Substitutions in a minibinder against the exodeoxyribonuclease 7 small subunit

The target is the small subunit of exodeoxyribonuclease 7 from a bacterium of the Terrabacteria group, or possibly one domain of it. Its site is mostly helical and mixes hydrophobic with polar side chains.

Target sequence: MKEKENNLEQSFLELNEIIKKLESEDVSLEDSFSLYQEGVKLLKSCNDSIDRVEKQLIVLGESKEAYNE

Starting binder, 94 residues: SLVIVEALIEPVEALIEKAERLKKSYEEIAEKAKSKVVREIAEKYAEGLEEIVEKLEDALGKLEEIAGKKRRERREVEEEEEEEEEEEEKKKRR

Predicted complex (target, then binder):
Amino acid sequence: MKEKENNLEQSFLELNEIIKKLESEDVSLEDSFSLYQEGVKLLKSCNDSIDRVEKQLIVLGESKEAYNE
Amino acid sequence: SLVIVEALIEPVEALIEKAERLKKSYEEIAEKAKSKVVREIAEKYAEGLEEIVEKLEDALGKLEEIAGKKRRERREVEEEEEEEEEEEEKKKRR
């Protein structure tokens, strides 16, 4: 059993919970805005993870061993 | 609530597009790489990005389904309000 990490898998689980809560009709305006802010934060975390993978692409592209002339 | 759901759709779509573009870049590196190690790394990143796209597409589908449901519910309320206004007007004319 692996410990939870703040990684993409956890972010997707939390995003799905936020979506489920937004489906509810009893959500107040204040709670709806709080859920939106949480959702944006999770999407930013996903974007940061993708950016880290993009940085690896740049590093890999700078390696002359990777290039095909 | 409908506004909030709709506000989350565009950021999810943007992330999907970004991940797909990056996946394609890694696939091109894997095709052209002379080094076996570089090819394997690029293939692993492309596979991971595909998994991210699949999860984001699942979330997008759920958001779109909820938005559609809430739009229909809003229309039903608007129709009920129009019926009440017509009944009030009829009472005023009598």
């Amino acid at each position: 059993m692996k410990e939870k990490e703040n990684n993409l898998e956890q972010s997707f689980l939390e995003l799905n919970e936020i979506i489920k809560k937004l489906e509810s009709e009893d959500v107040s305006l204040e709670d709806s805005f709080s859920l939106y802010q949480e959702g944006v934060k999770l999407l930013k975390s996903c974007n940061d993870s993708i950016d880290r993978v993009e940085k690896q692409l740049i590093v890999l592209g700078e390696s002359k061993e990777a290039y095909n002339e | 609530s409908l506004v909030i759901v709709e506000a989350l759709i565009e950021p999810v779509e943007a992330l999907i597009e970004k991940a797909e573009r990056l996946k394609k870049s890694y696939e091109e590196i894997a095709e052209k790489a002379k080094s076996k190690v570089v090819r394997e790394i690029a293939e692993k990143y492309a596979e991971g990005l595909e998994e991210i796209v699949e999860k984001l597409e699942d979330a997008l589908g759920k958001l779109e389904e909820i938005a559609g449901k809430k739009r229909r519910e809003r229309r039903e309320v608007e129709e009920e309000e129009e019926e009440e206004e017509e009944e009030e007007e009829k009472k005023k004319r009598r």

All structures and binding effects described here are computed predictions, not measurements. Each variant is built on and compared with the reference, the best design up to that point. Substitutions are always in the binder, and the target's residues are labelled as such.

In the variant combining I41E, K55M, K62L and R94G, the binder's predicted hold on the target is stronger. In the second helix, M55 keeps the lysine's contact with target F12 and adds target E9, while L62 rests against target I19 and K20, where the lysine only grazed target N16 and I19. E41 brushes target L60, and G94 makes no lasting contact. Better nonpolar packing at 55 and 62 is a plausible cause, although no substitution is tested alone. This variant becomes the reference.

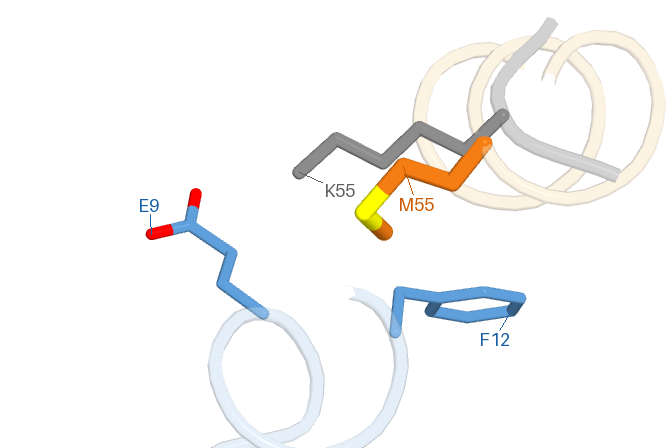
K55M beside target E9 and F12, with the old side chain in gray, the new one in orange and target residues in blue. Dashes in these pictures mark polar contacts in a single prediction; the discussion ignores those that don't recur across predictions.

For S1A, at the binder's N terminus, computed binding is weaker than that of the reference. Serine lightly touches target L22 and S32, whereas alanine retains only the former. The hydroxyl may help at the start of the helix, but such faint contacts explain little. S1 stays.

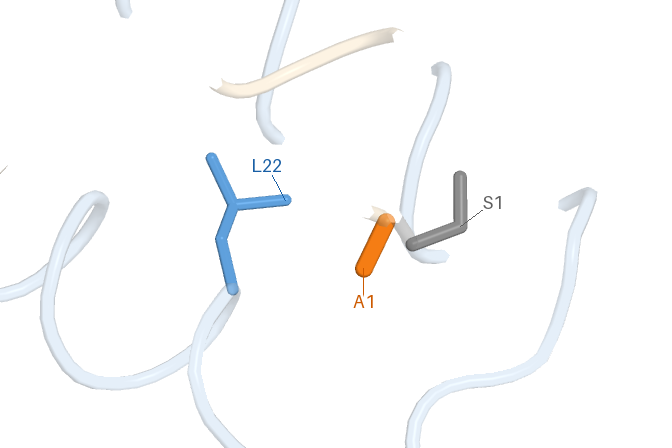
S1A near target L22.

Together, I4M, L8I and L63F lower predicted binding sharply. In the reference, binder I4 lies against target L22, S32 and Y36, binder L8 against target Y36, and binder L63 against target I19. The variant cannot be placed reliably on the target, so its contacts are unknown. Reshaping these hydrophobic side chains at once may spoil the fit, and the set is discarded.

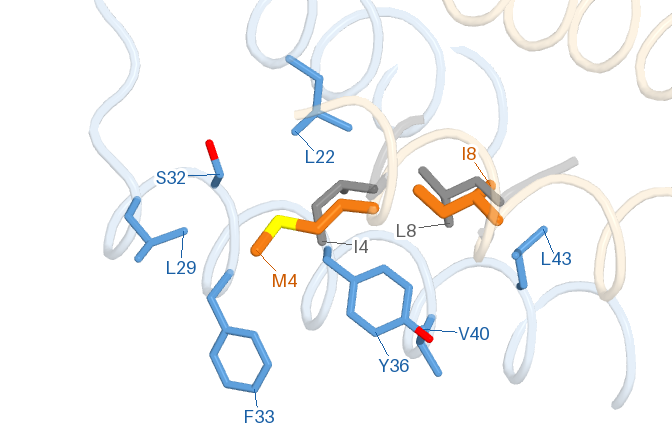
I4M and L8I with nearby target residues, including L22, S32 and Y36.

Engineered into the reference, L62F loosens modelled binding. Both leucine and phenylalanine contact target I19 and K20, so the contacts do not account for the loss. The rigid ring may simply fit less well, and L62 is retained.

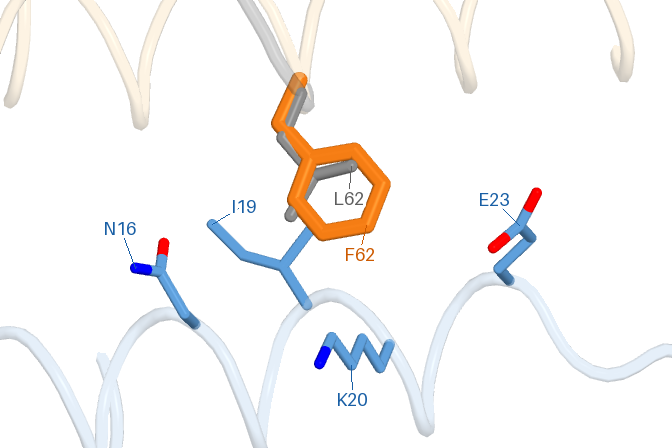
L62F with target N16, I19, K20 and E23.

With V37R, the binder is expected to be an essentially unchanged partner for the target. Neither valine nor arginine holds a persistent contact from this second-helix position, consistent with the neutral result. The substitution is not adopted.

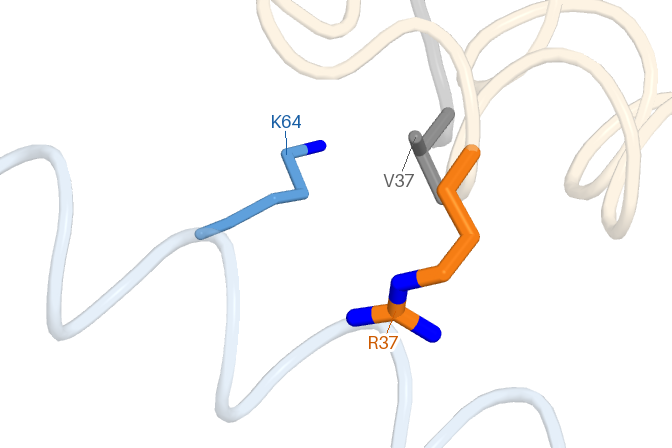
V37R near target K64.

L56V is predicted to reduce affinity. Leucine, in the second helix, reaches target F12 and C46, but the shorter valine reaches only F12. Binder L15 also shifts from target L43 to I50. The hydrophobic space between the target's helices appears to need leucine's length, and L56 stays.

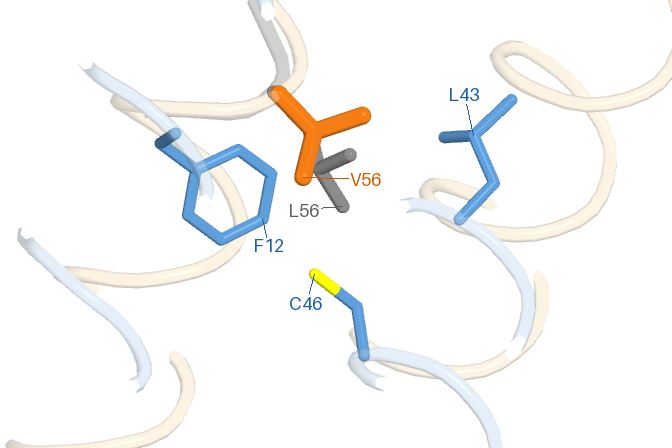
L56V with target F12, L43 and C46.

In the V38I variant, the computed hold on the target is about the same. Either side chain sits against target L60, so the extra carbon finds no new partner. The reference keeps valine.

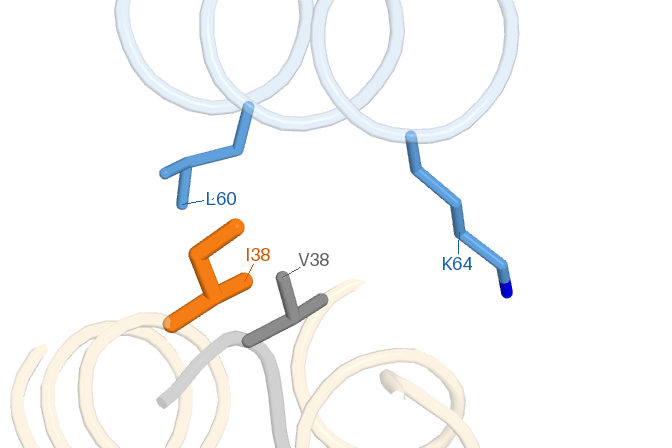
V38I with target L60 and K64.

The modelled binding of P11L is on par with that of the reference. In the first helix, leucine turns proline's glancing contact with target L43 into a firm one, but binder L62 loses target I19. The two changes may offset each other, and the variant is set aside.

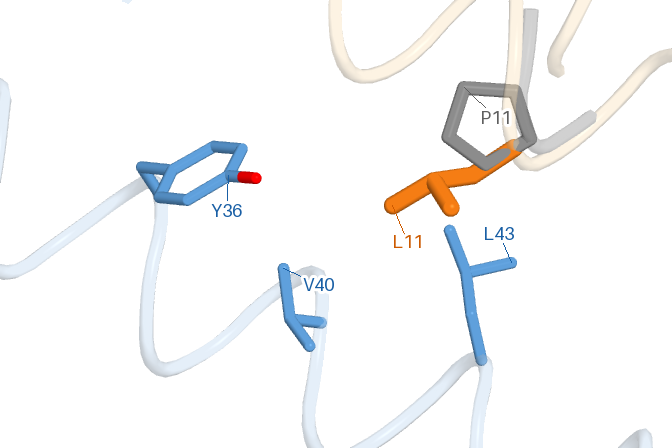
P11L with target Y36, V40 and L43.

A59S raises predicted binding. Alanine, in the second helix, only skims target L15, N16 and I19, whereas serine forms a hydrogen bond with target N16. The hydroxyl probably satisfies that amide while adding little bulk. S59 is carried forward in the new reference.

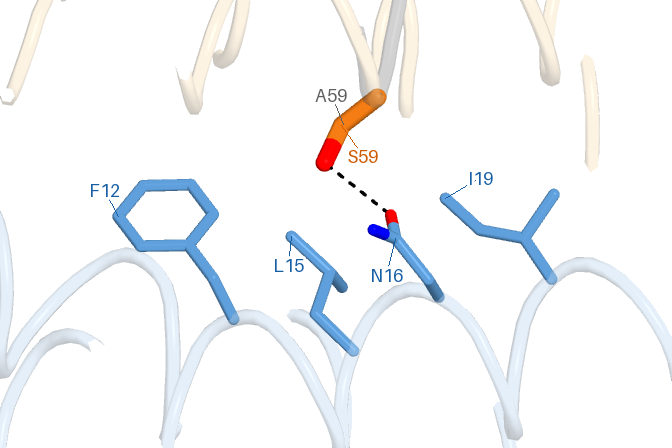
A59S with target F12, L15, N16 and I19.

Introduced together, L22M, Y45Q and E73W loosen computed binding. Binder M22 keeps the leucine's contacts with target V53, E54 and L57 and adds target I50. Q45 hydrogen-bonds to target Q56 but gives up the tyrosine's packing against target M1, V53 and Q56. W73 removes a negative charge near target E25 without making a contact of its own. Loss of the aromatic surface at 45 may outweigh the gains, but the effects are not separated. None is kept.

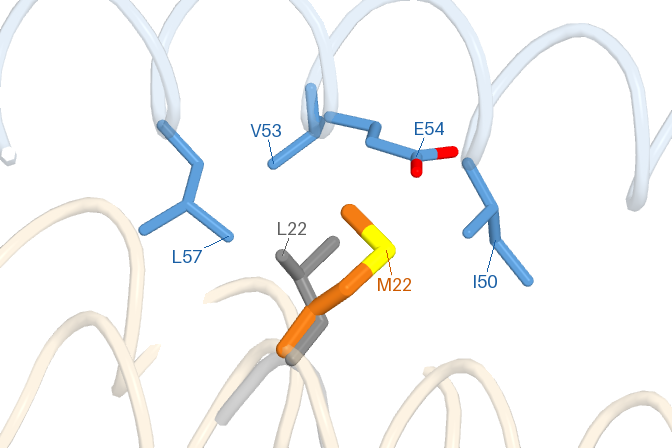
L22M with target I50, V53, E54 and L57.

With L56K, the binder is expected to be a much looser partner. Lysine loses the leucine's contacts with target F12 and C46 and forms no stable replacement. Binder L15 gains target I50, but binder I52 loses it, M55 loses target L8, and K70 loses its hydrogen bond to the backbone of target E23. A charge at this hydrophobic position seems more disruptive than the shortening to valine. Leucine again stays.

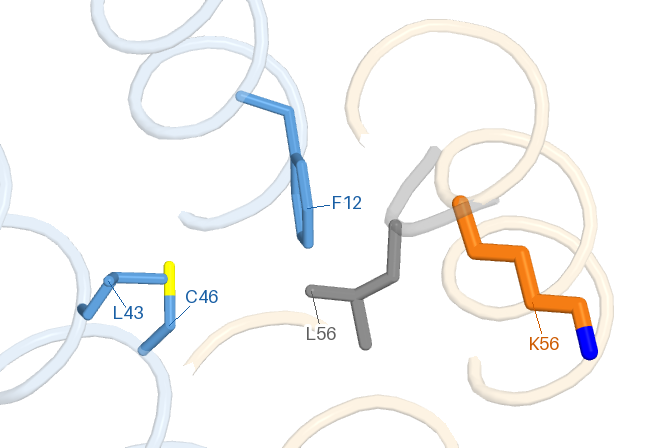
L56K with target F12, L43 and C46.

E51D is predicted to leave affinity roughly as it is. Glutamate, in the second helix, lies near the similarly charged target E5, and the shorter aspartate draws back without finding a partner. That repulsion appears to cost little, and the reference is unchanged.

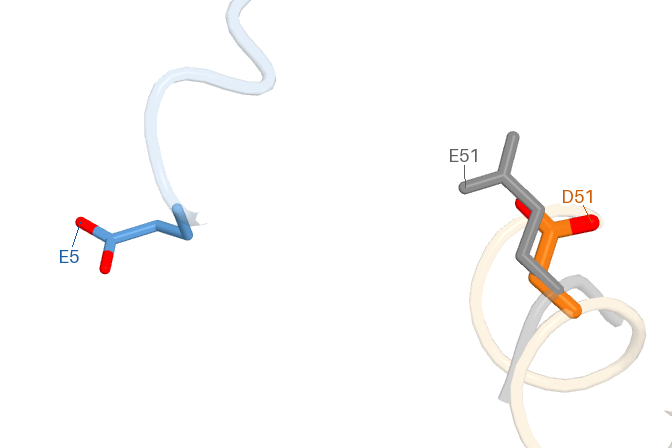
E51D near target E5.

In the variant carrying I4A, R74I and E81G, the modelled hold on the target is also about the same. Alanine retains target L22 but loses the isoleucine's contacts with target S32 and Y36, while binder L8 gains target G39. Positions 74 and 81 do not engage the target before or after. A large side chain at 4 thus seems dispensable in this combination, which is not adopted.

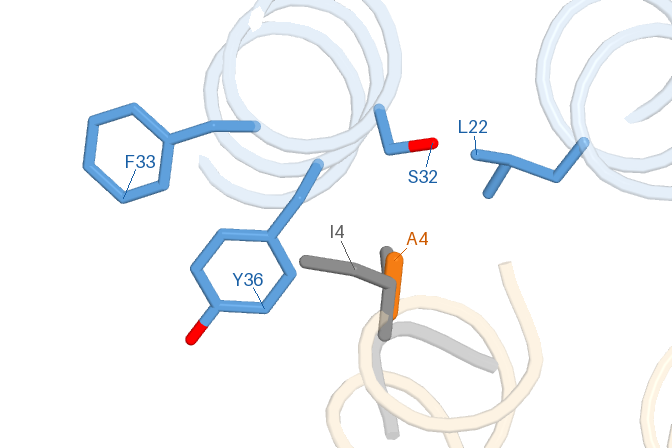
I4A with target L22, S32, F33 and Y36.

For S1N, I4M, P11L and L56V combined, predicted binding is weaker than that of the reference. Of the serine's faint contacts, N1 keeps only target S32. M4 trades target L22 for F33, L11 settles against target V40 and L43, and V56 again loses target C46. Binder I52, L62 and K70 also lose contacts. L56V was unfavorable alone and probably contributes, though the others may too. The set is dropped.

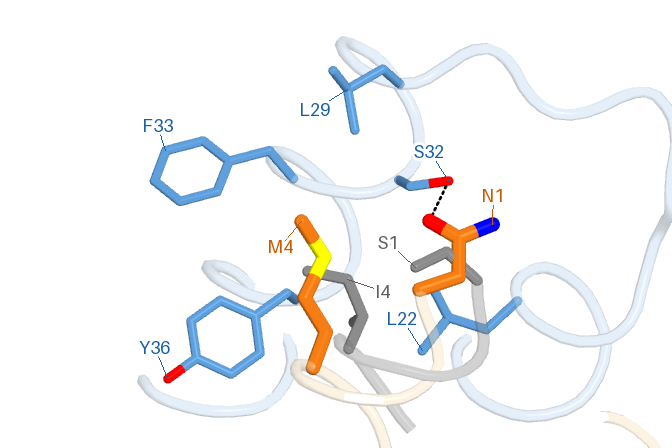
I4M and S1N with target L22, L29, S32, F33 and Y36.

Y26A raises computed binding. Tyrosine, in the first helix, contacts target V53, L57 and L60 and hydrogen-bonds to the backbone of target V53 and L57, whereas alanine contacts only L57. Other binder residues gain, however: L22 reaches target I50, I29 reaches target L60, and Y45 reaches target L57. Removing the ring may let both binder helices settle closer to the target, repaying the lost hydrogen bonding. This variant becomes the reference.

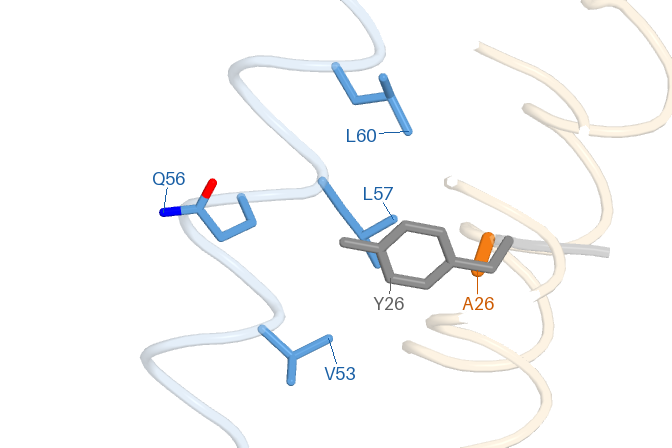
Y26A with target V53, Q56, L57 and L60.

Engineered in together, P11I, V37R and K91R tighten modelled binding. I11 presses against target L43, which proline only grazed. R37 now forms a salt bridge with target E65, and position 91 remains unengaged. Binder I29 gains target G61 and K70 gains a hydrogen bond to the backbone of target L22, while binder L15 loses target C46. V37R alone and leucine at 11 were each neutral in an earlier reference, so the gain may depend on isoleucine, the combination or the intervening substitutions. All three are carried forward.

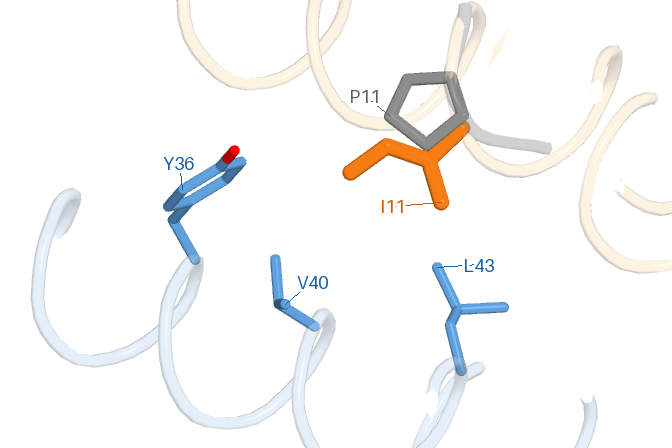
P11I with target Y36, V40 and L43.

With I66V, the binder is expected to be about as tight a partner as before. Valine keeps the isoleucine's contact with target E23 but loses target I19, which binder L62 picks up, perhaps in compensation. Binder V38 also loses target A66. Isoleucine is retained.

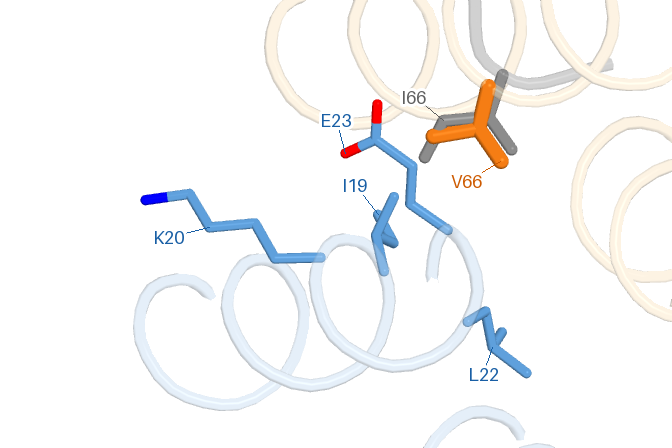
I66V with target I19, K20, L22 and E23.

K34H, Y45F and S59Y together are predicted to reduce affinity greatly. In the loop between the binder's helices, H34 contacts target Y67 instead of E69. F45 preserves the tyrosine's contacts with target V53, Q56, L57 and L60. Y59 lies against target L15 and I19 but forfeits the hydrogen bond to target N16. Binder L62 also loses target N16, and K70 loses its hydrogen bonds to the backbone of target L22 and E23. A ring at 59 may wedge the helices apart, although this substitution is not isolated. The reference stands.

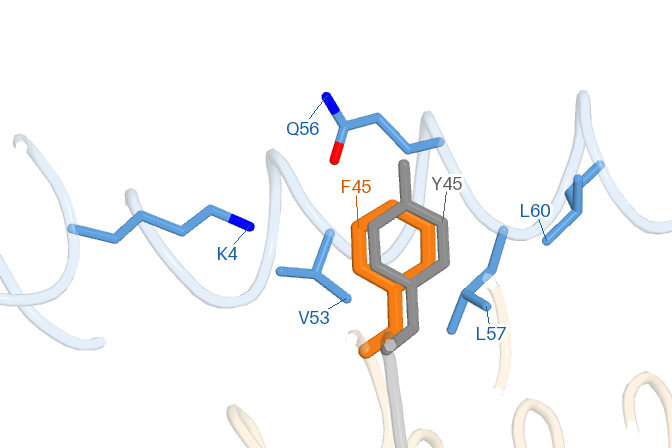
Y45F with target K4, V53, Q56, L57 and L60.

The best design overall carries P11I, Y26A, V37R, I41E, K55M, A59S, K62L, K91R and R94G. Its predicted binding is far stronger than that of the starting binder, and its interface is modelled with confidence.

Final sequence: SLVIVEALIEIVEALIEKAERLKKSAEEIAEKAKSKRVREEAEKYAEGLEEIVEMLEDSLGLLEEIAGKKRRERREVEEEEEEEEEEEEKRKRG

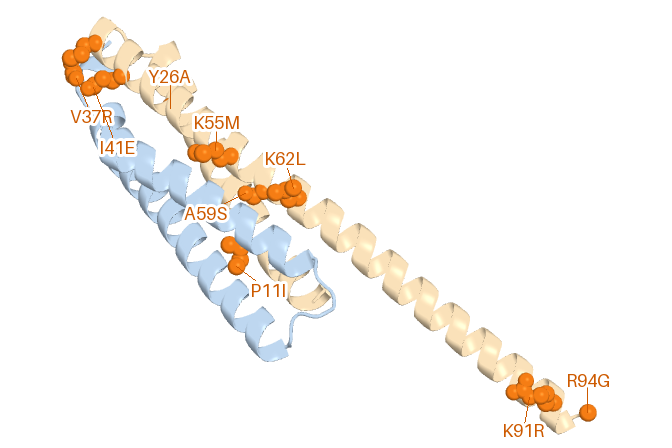
The final complex, with the target in pale blue, the binder in pale orange and side chains that differ from the start as orange spheres.

The predictions favor a binder that covers the target's long hydrophobic surface with closely fitted side chains. Leucine at binder position 56, reaching target F12 and C46, is the best-supported requirement. Aliphatic residues at binder 4, 8, 11, 12 and 15 cover target L22, Y36 and L43, and those at 63 and 66 cover target I19. Binder L22, I29, V38 and Y45 line the stretch from target I50 to L60. M55 and L62 are favored as part of a group. Small residues are preferred at two positions: alanine at 26, which appears to make room for its neighbors, and serine at 59, which hydrogen-bonds to target N16. Binder K18, R37 and K69 pair with target D51, E65 and E23, respectively, though their individual value is not established.

The predictions argue against a shorter or charged residue at binder 56, phenylalanine at 62, alanine at 1 and tyrosine at 26. With less certainty, they also disfavor a ring at 59, loss of the ring at 45, and reshaping 4, 8 and 63 together. Conservative changes at 38, 51 and 66 make little computed difference.